# Mutations in a minibinder against a pyridoxamine 5'-phosphate oxidase putative domain-containing protein

The target was a pyridoxamine 5'-phosphate oxidase putative domain-containing protein.

Target sequence: MELTLESLIRSARAAVIKGCLGLQRGCLAPAFVHPDGSPCAISAALSPATRELIRADGNERLSWLELKCEGYFELAPDLALIEALATLQIGYDRCFDADPDIRARRKERFLAYILTLDPDRPPRVWPSEISMHSLWED

Starting binder: MESVREMVERALREGRGIAKAEFDRHLREYLRLARRYLERGDRGRYEEYSFLAREALILSELYGVDKV

Predicted structure:
Amino acid sequence: MELTLESLIRSARAAVIKGCLGLQRGCLAPAFVHPDGSPCAISAALSPATRELIRADGNERLSWLELKCEGYFELAPDLALIEALATLQIGYDRCFDADPDIRARRKERFLAYILTLDPDRPPRVWPSEISMHSLWED
Amino acid sequence: MESVREMVERALREGRGIAKAEFDRHLREYLRLARRYLERGDRGRYEEYSFLAREALILSELYGVDKV
Repeated sequence: MELTLESLIRSARAAVIKGCLGLQRGCLAPAFVHPDGSPCAISAALSPATRELIRADGNERLSWLELKCEGYFELAPDLALIEALATLQIGYDRCFDADPDIRARRKERFLAYILTLDPDRPPRVWPSEISMHSLWED
Repeated sequence: MESVREMVERALREGRGIAKAEFDRHLREYLRLARRYLERGDRGRYEEYSFLAREALILSELYGVDKV
């Protein structure tokens, strides 16, 4: 299947609203697909069958770029999509701090950030780690 | 092995195209190295090679051709 910037944002937003990300279900460690089968912010855009194939292959902790290279999905030819994938994976994974107060705060801020995204008018420039500093450094 | 940036610079100087497959080969090698450094606990080099892998993908989209 082919990911687009619109489908990535739309699926991530839908997953947040439904409460079905692993981050929302109480998972304590980052994964591309969590042990309970729940998605991260990126794998919410993949079909349940693709997520299960990733798990069955033992690849649930690989990065989005490793999984793309393994052939689980294709990318639309869009540089903003590449930046979005990097930003979302960094933002999602950094929510899983060992300190439960930091973890809860980062979760709240990351989920709120996802809900600001408009899938019909996606950002063409994505925040760097520095620009997302307030999500993680408080 | 020549870096992806060096490969692009040389090809531009020589007036040659670069196949997307060449970018893909570099991308996969950088990811393999990144994974190896992560397994060793070397976060600095893991991040470095992860960045190089992403750069290879970006440069493939900018300069790569599908001709073969």

Nobody measured binding here; all structures and outcomes were computed predictions.

## Design 1: glutamate in place of Arg35, leucine in place of Ala53

In the starting binder, the first parent, Arg35 formed a salt bridge with target Glu66, and Ala53 grazed target Leu65. The mutated form was predicted to grip the target far less tightly. No reliable pose emerged, but glutamate probably turned an attraction to Glu66 into a repulsion.

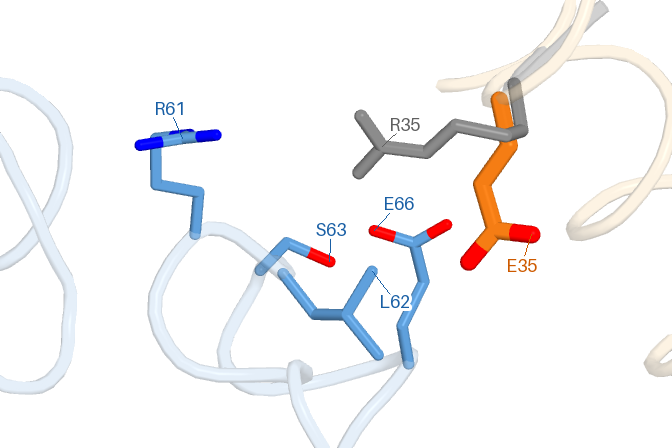
Glutamate (orange) in place of Arg35 (gray), overlaid on the parent's pose, with target Ser63 and Glu66 (blue). Dashes in these pictures mark polar contacts in a single prediction; some don't hold up in repeat predictions, and the text doesn't count them.

## Design 2: tryptophan in place of Ala53, leucine in place of Arg54

Binder Ala53 hardly reached target Leu65, while Arg54 lay against target Ile82 and Ala86. Predicted affinity worsened sharply. The binder could not be placed with confidence; tryptophan may have been too bulky for an alanine's space.

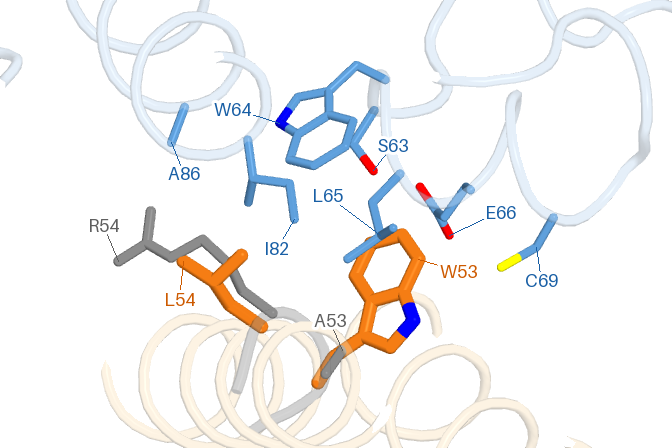
Tryptophan and leucine in place of Ala53 and Arg54, overlaid on the parent's pose, with target Leu65 and Ile82.

## Design 3: threonine in place of Arg35, phenylalanine in place of Ala53

Binder Arg35 paired with target Glu66, and Ala53 brushed target Leu65. The mutations were predicted to be strongly affinity-reducing. The pose was uncertain, but threonine cannot form a salt bridge, and the aromatic ring could have crowded Leu65.

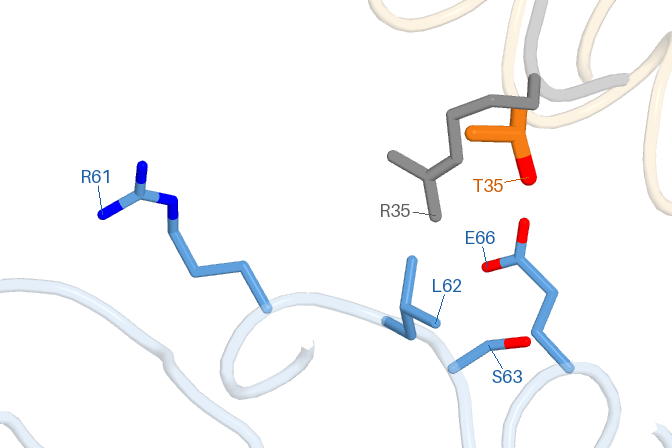
Threonine in place of Arg35, overlaid on the parent's pose, with target Glu66.

## Design 4: phenylalanine in place of Leu31, tryptophan in place of Leu57

Binder Leu31 touched target Leu65, Glu66 and Cys69, and Leu57 touched target Trp64 and Ile82. Carrying both aromatics, the binder formed a modelled interaction far weaker than the parent's. No dependable pose resulted. Both positions stayed hydrophobic, so size or shape was the likelier problem.

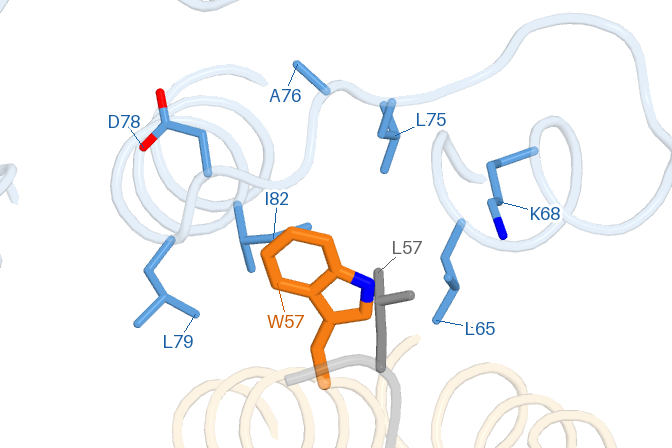
Tryptophan in place of Leu57, with target Leu65, Leu75 and Ile82.

## Design 5: lysine in place of Leu31, arginine in place of Ala34

Binder Leu31 rested on target Leu65, Glu66 and Cys69; Ala34 had no consistent partner. The pair badly hurt predicted binding and left the docking unresolved. Burying a charge where leucine had covered nonpolar surface was plausibly costly.

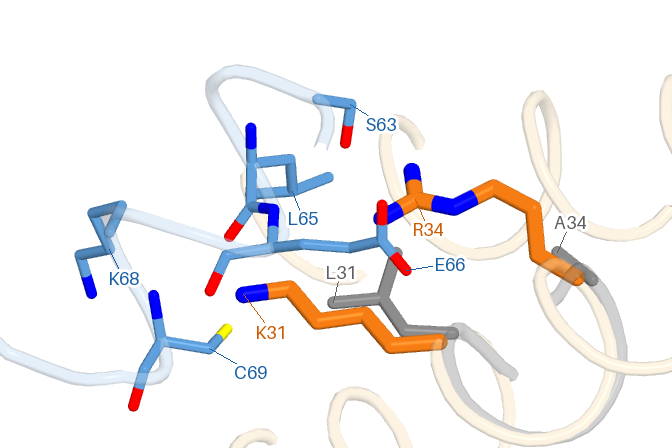
Lysine and arginine in place of Leu31 and Ala34, overlaid on the parent's pose, with target Leu65 and Glu66.

## Design 6: proline in place of Arg28, leucine in place of Arg54

Binder Arg28 leaned on target Cys69 and hydrogen-bonded to its backbone, while Arg54 met target Ile82 and Ala86. This variant was expected to bind far worse. Its placement was unreliable, but proline cannot donate that hydrogen bond and may have distorted the binder's second helix.

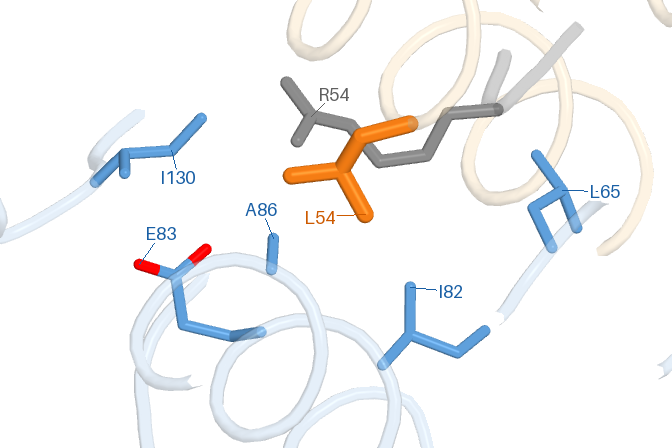
Leucine in place of Arg54, with target Ile82, Glu83 and Ala86.

## Design 7: lysine in place of both Arg54 and Leu62

On the binder's third helix, Arg54 contacted target Ile82 and Ala86, and Leu62 contacted target Leu79. The double-lysine form was predicted to grip more tightly and became the parent.

Lys54 kept Ile82, lost Ala86 and gained a salt bridge with target Glu83. Lys62 still lay against Leu79, presumably through the hydrocarbon part of its side chain. The new charge pair was the likeliest benefit, although neither mutation was tested alone.

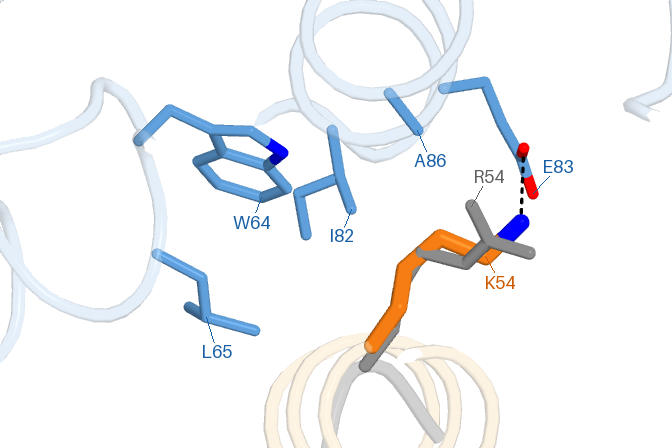
Lysine in place of Arg54, with target Ile82 and Glu83.

## Design 8: arginine in place of Lys54, phenylalanine in place of Leu57

Binder Lys54 engaged target Ile82 and Glu83, and Leu57 sat against target Trp64 and Ile82. Computed affinity fell steeply, with no trustworthy pose. Arginine may have given up the Glu83 bridge, and the ring at 57 may have fitted poorly.

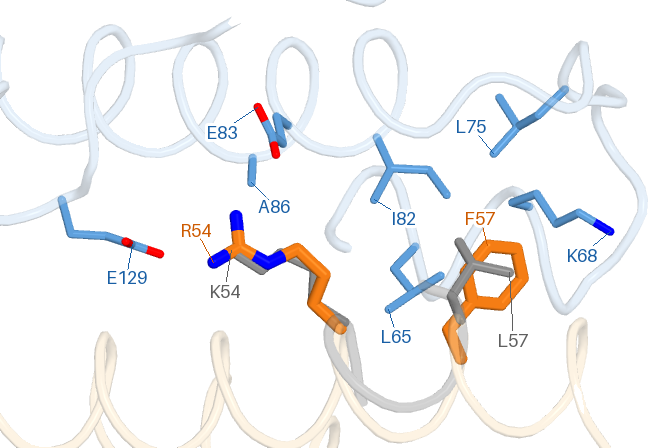
Arginine and phenylalanine in place of Lys54 and Leu57, with target Ile82 and Glu83.

## Design 9: glutamine in place of Ala53, glutamate in place of Lys54

Binder Ala53 skimmed target Leu65, while Lys54 touched target Ile82 and bridged to Glu83. The prediction marked the pair as heavily affinity-reducing. No clear binding mode appeared. Glutamate probably repelled Glu83, and glutamine again added bulk at 53.

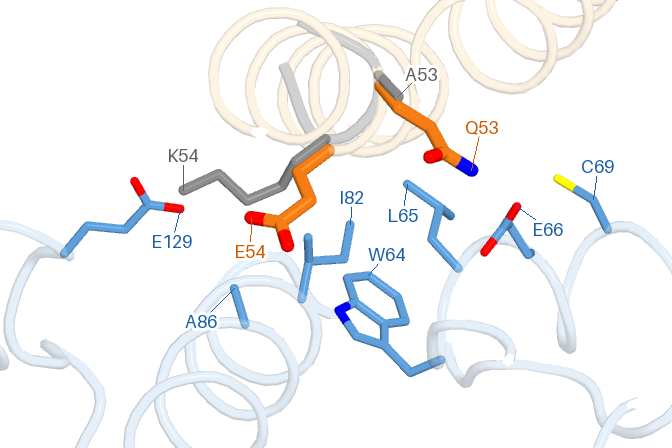
Glutamine and glutamate in place of Ala53 and Lys54, overlaid on the parent's pose, with target Leu65 and Ile82.

## Design 10: alanine in place of Leu33, valine in place of Glu61

Binder Leu33 made no lasting target contact, and Glu61 touched target Leu79. With these mutations, the modelled interaction was stronger than the parent's, and both were carried forward.

Val61 reached target Pro77 as well as Leu79, while Ala33 stayed out of the interface. A small hydrophobic side chain could have suited that nonpolar patch, but an indirect effect of Ala33 was also possible.

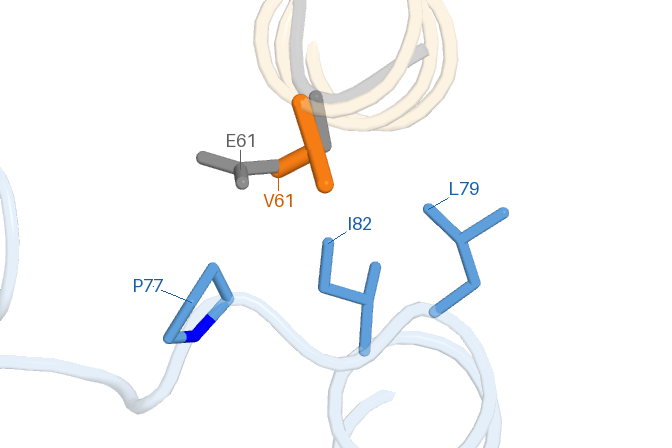
Valine in place of Glu61, with target Pro77 and Leu79.

## Design 11: glutamate in place of Arg25, lysine in place of Leu31

Binder Arg25 had no regular partner, whereas Leu31 covered target Leu65, Glu66 and Cys69. These mutations greatly hurt computed binding, and the pose was indeterminate. As in design 5, a charge at 31 was the natural suspect.

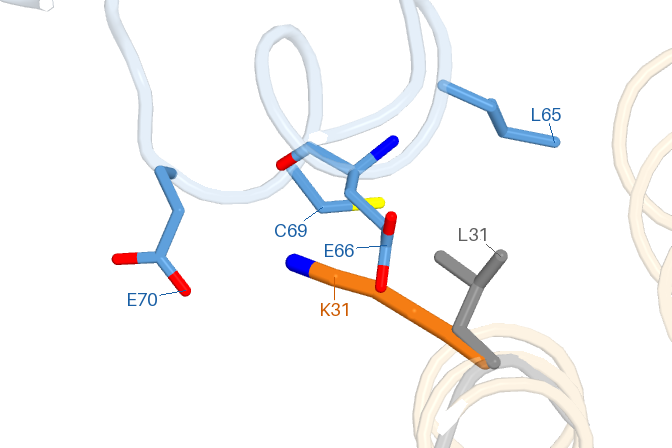
Lysine in place of Leu31, overlaid on the parent's pose, with target Leu65, Glu66 and Cys69.

## Design 12: tryptophan in place of Lys54, phenylalanine in place of Val61

Binder Lys54 met target Ile82 and Glu83, and Val61 met target Pro77 and Leu79. The variant was predicted to bind much worse. It had no convincing pose; losing the salt bridge or adding two large rings could have been responsible.

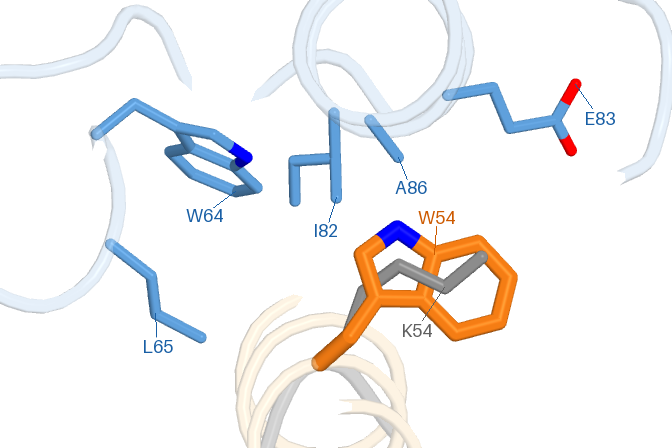
Tryptophan in place of Lys54, with target Trp64, Ile82 and Glu83.

## Design 13: isoleucine in place of Tyr49, glutamate in place of Val61

Binder Tyr49 lacked a stable target contact, and Val61 rested on target Pro77 and Leu79. This form was modelled as gripping far less tightly. With no firm pose, the contacts offered no explanation. Glu61 had been tolerated earlier, so Tyr49 may have mattered to the binder's own fold.

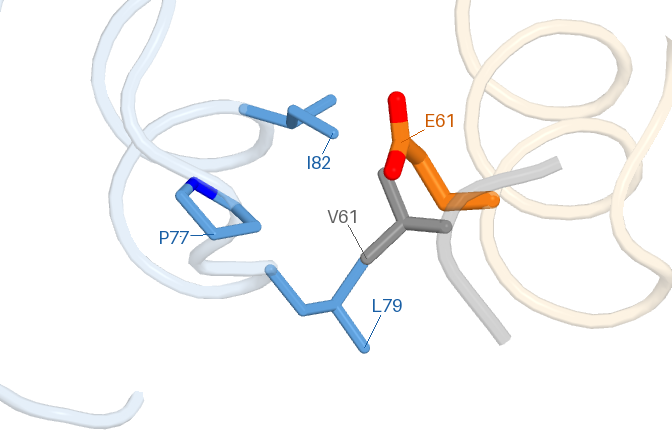
Glutamate in place of Val61, with target Pro77 and Leu79.

## Design 14: isoleucine in place of Leu27, glutamate in place of Val61

Binder Leu27 touched target Leu65 and Cys69, and Val61 touched target Pro77 and Leu79. Predicted affinity improved, making this the parent.

Ile27 kept only Leu65, Glu61 kept only Leu79, and binder Leu31 lost Cys69. Elsewhere, binder Glu47 gained a salt bridge with target Arg94, and binder Lys54 picked up target Ala86. A subtle resettling may have outweighed the local losses. Since opposite swaps at 61 both appeared in improved designs, neither residue was clearly preferable there.

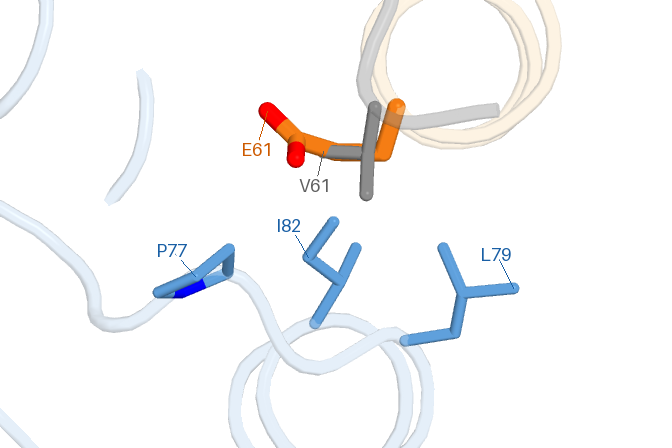
Glutamate in place of Val61, with target Pro77, Leu79 and Ile82.

## Design 15: lysine in place of Phe51, tryptophan in place of Lys54

Binder Phe51 lay against target Glu129. Lys54 by now touched target Trp64, Ile82 and Ala86 and bridged to both Glu83 and Glu129. The mutations were computed to be severely affinity-reducing.

The binder shifted, with Lys51 on target Ile90 and Trp54 on target Trp64, Leu65, Ala86, Gln89 and Ile90. Both bridges from 54 disappeared, as did binder Glu47's bridge and the packing of binder Ile27 and Arg28. The ring's broad contacts apparently could not repay those losses.

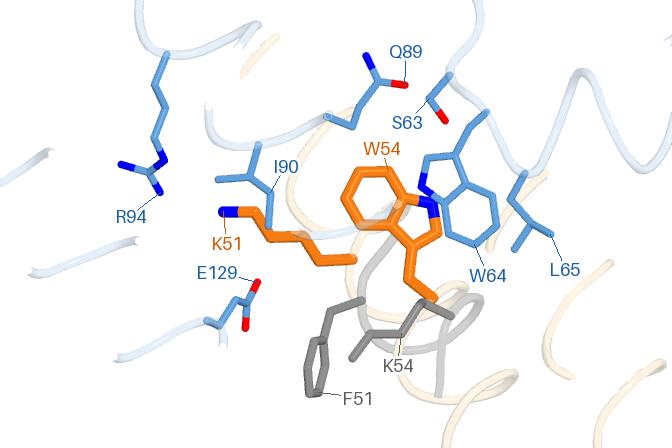
Lysine and tryptophan in place of Phe51 and Lys54, with target Trp64, Ile90 and Glu129.

## Design 16: arginine in place of Phe51, isoleucine in place of Lys62

Binder Phe51 contacted target Glu129, and Lys62 contacted target Leu79. The pair hurt predicted binding severely. Ile62 still reached Leu79, but Arg51 found no steady partner, which suggested that the lost phenylalanine packing was the larger cost.

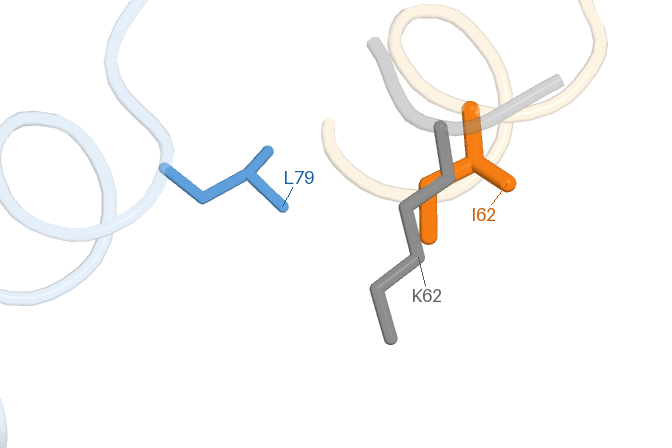
Isoleucine in place of Lys62, with target Leu79.

## Design 17: tryptophan in place of Ile27, valine in place of Leu57

Binder Ile27 sat on target Leu65, and Leu57 on target Trp64 and Ile82. The variant was expected to bind far worse, and its position on the target was unclear. Tryptophan may have overfilled one site while valine underfilled the other.

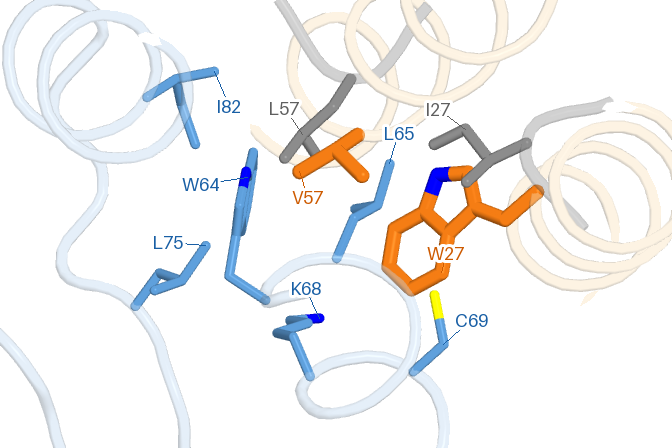
Tryptophan and valine in place of Ile27 and Leu57, with target Trp64, Leu65 and Ile82.

## Design 18: leucine in place of Ile27, tyrosine in place of Lys54

Binder Ile27 touched target Leu65, while Lys54 engaged target Trp64, Ile82, Ala86, Glu83 and Glu129. This form was predicted to grip much less tightly. Leu27 retained Leu65, and Tyr54 met Trp64, Leu65 and Ala86. Losing Ile82 and both salt bridges was the probable cause.

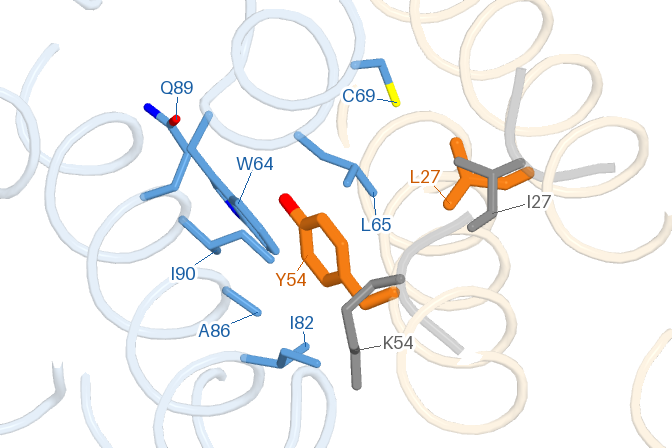
Leucine and tyrosine in place of Ile27 and Lys54, with target Trp64, Leu65 and Ala86.

## The overall result

Design 14 was the best, predicted to bind far better than the start. It carried isoleucine in place of Leu27, alanine in place of Leu33, and lysine in place of both Arg54 and Leu62.

Final binder: MESVREMVERALREGRGIAKAEFDRHIREYLRAARRYLERGDRGRYEEYSFLAKEALILSEKYGVDKV

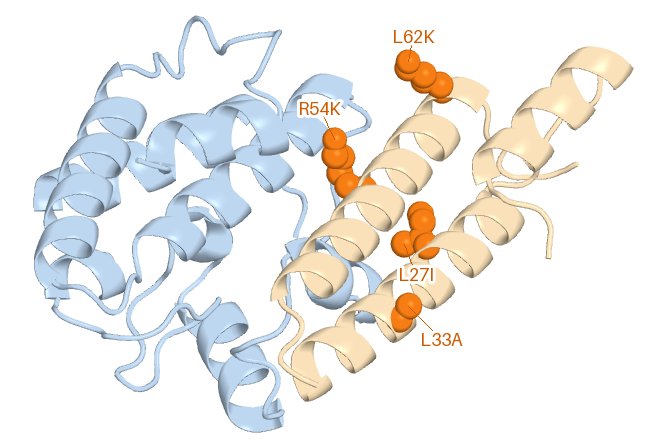
The final complex, with the target pale blue, the binder pale orange and side chains that differ from the start as orange spheres.

## What the predictions favored

Mutations always came in pairs, so preferences at single positions remained inferences. The clearest was lysine at binder position 54, whose slim chain could lie against target Trp64, Ile82 and Ala86 while its charge reached Glu83 and Glu129.

Around it, the predictions favored medium aliphatic side chains: binder Ile27 and Leu31 on target Leu65, and binder Leu57 and Ile58 on target Ile82. The best design also kept Phe51 against target Glu129, Arg28 bonded to the backbone of target Cys69, Arg35 paired with target Glu66, and Glu47 paired with target Arg94. Binder positions 61 and 62 could contact target Leu79 with either charged or aliphatic residues.

The predictions disfavored designs with aromatics, leucine or glutamate at binder position 54, larger replacements for Ala53, rings at 27, 31 or 57, lysine at 31, valine at 57, or proline at 28. Designs that replaced Arg35, Phe51 or even Tyr49, which had no steady hold on the target, were also predicted to bind much worse.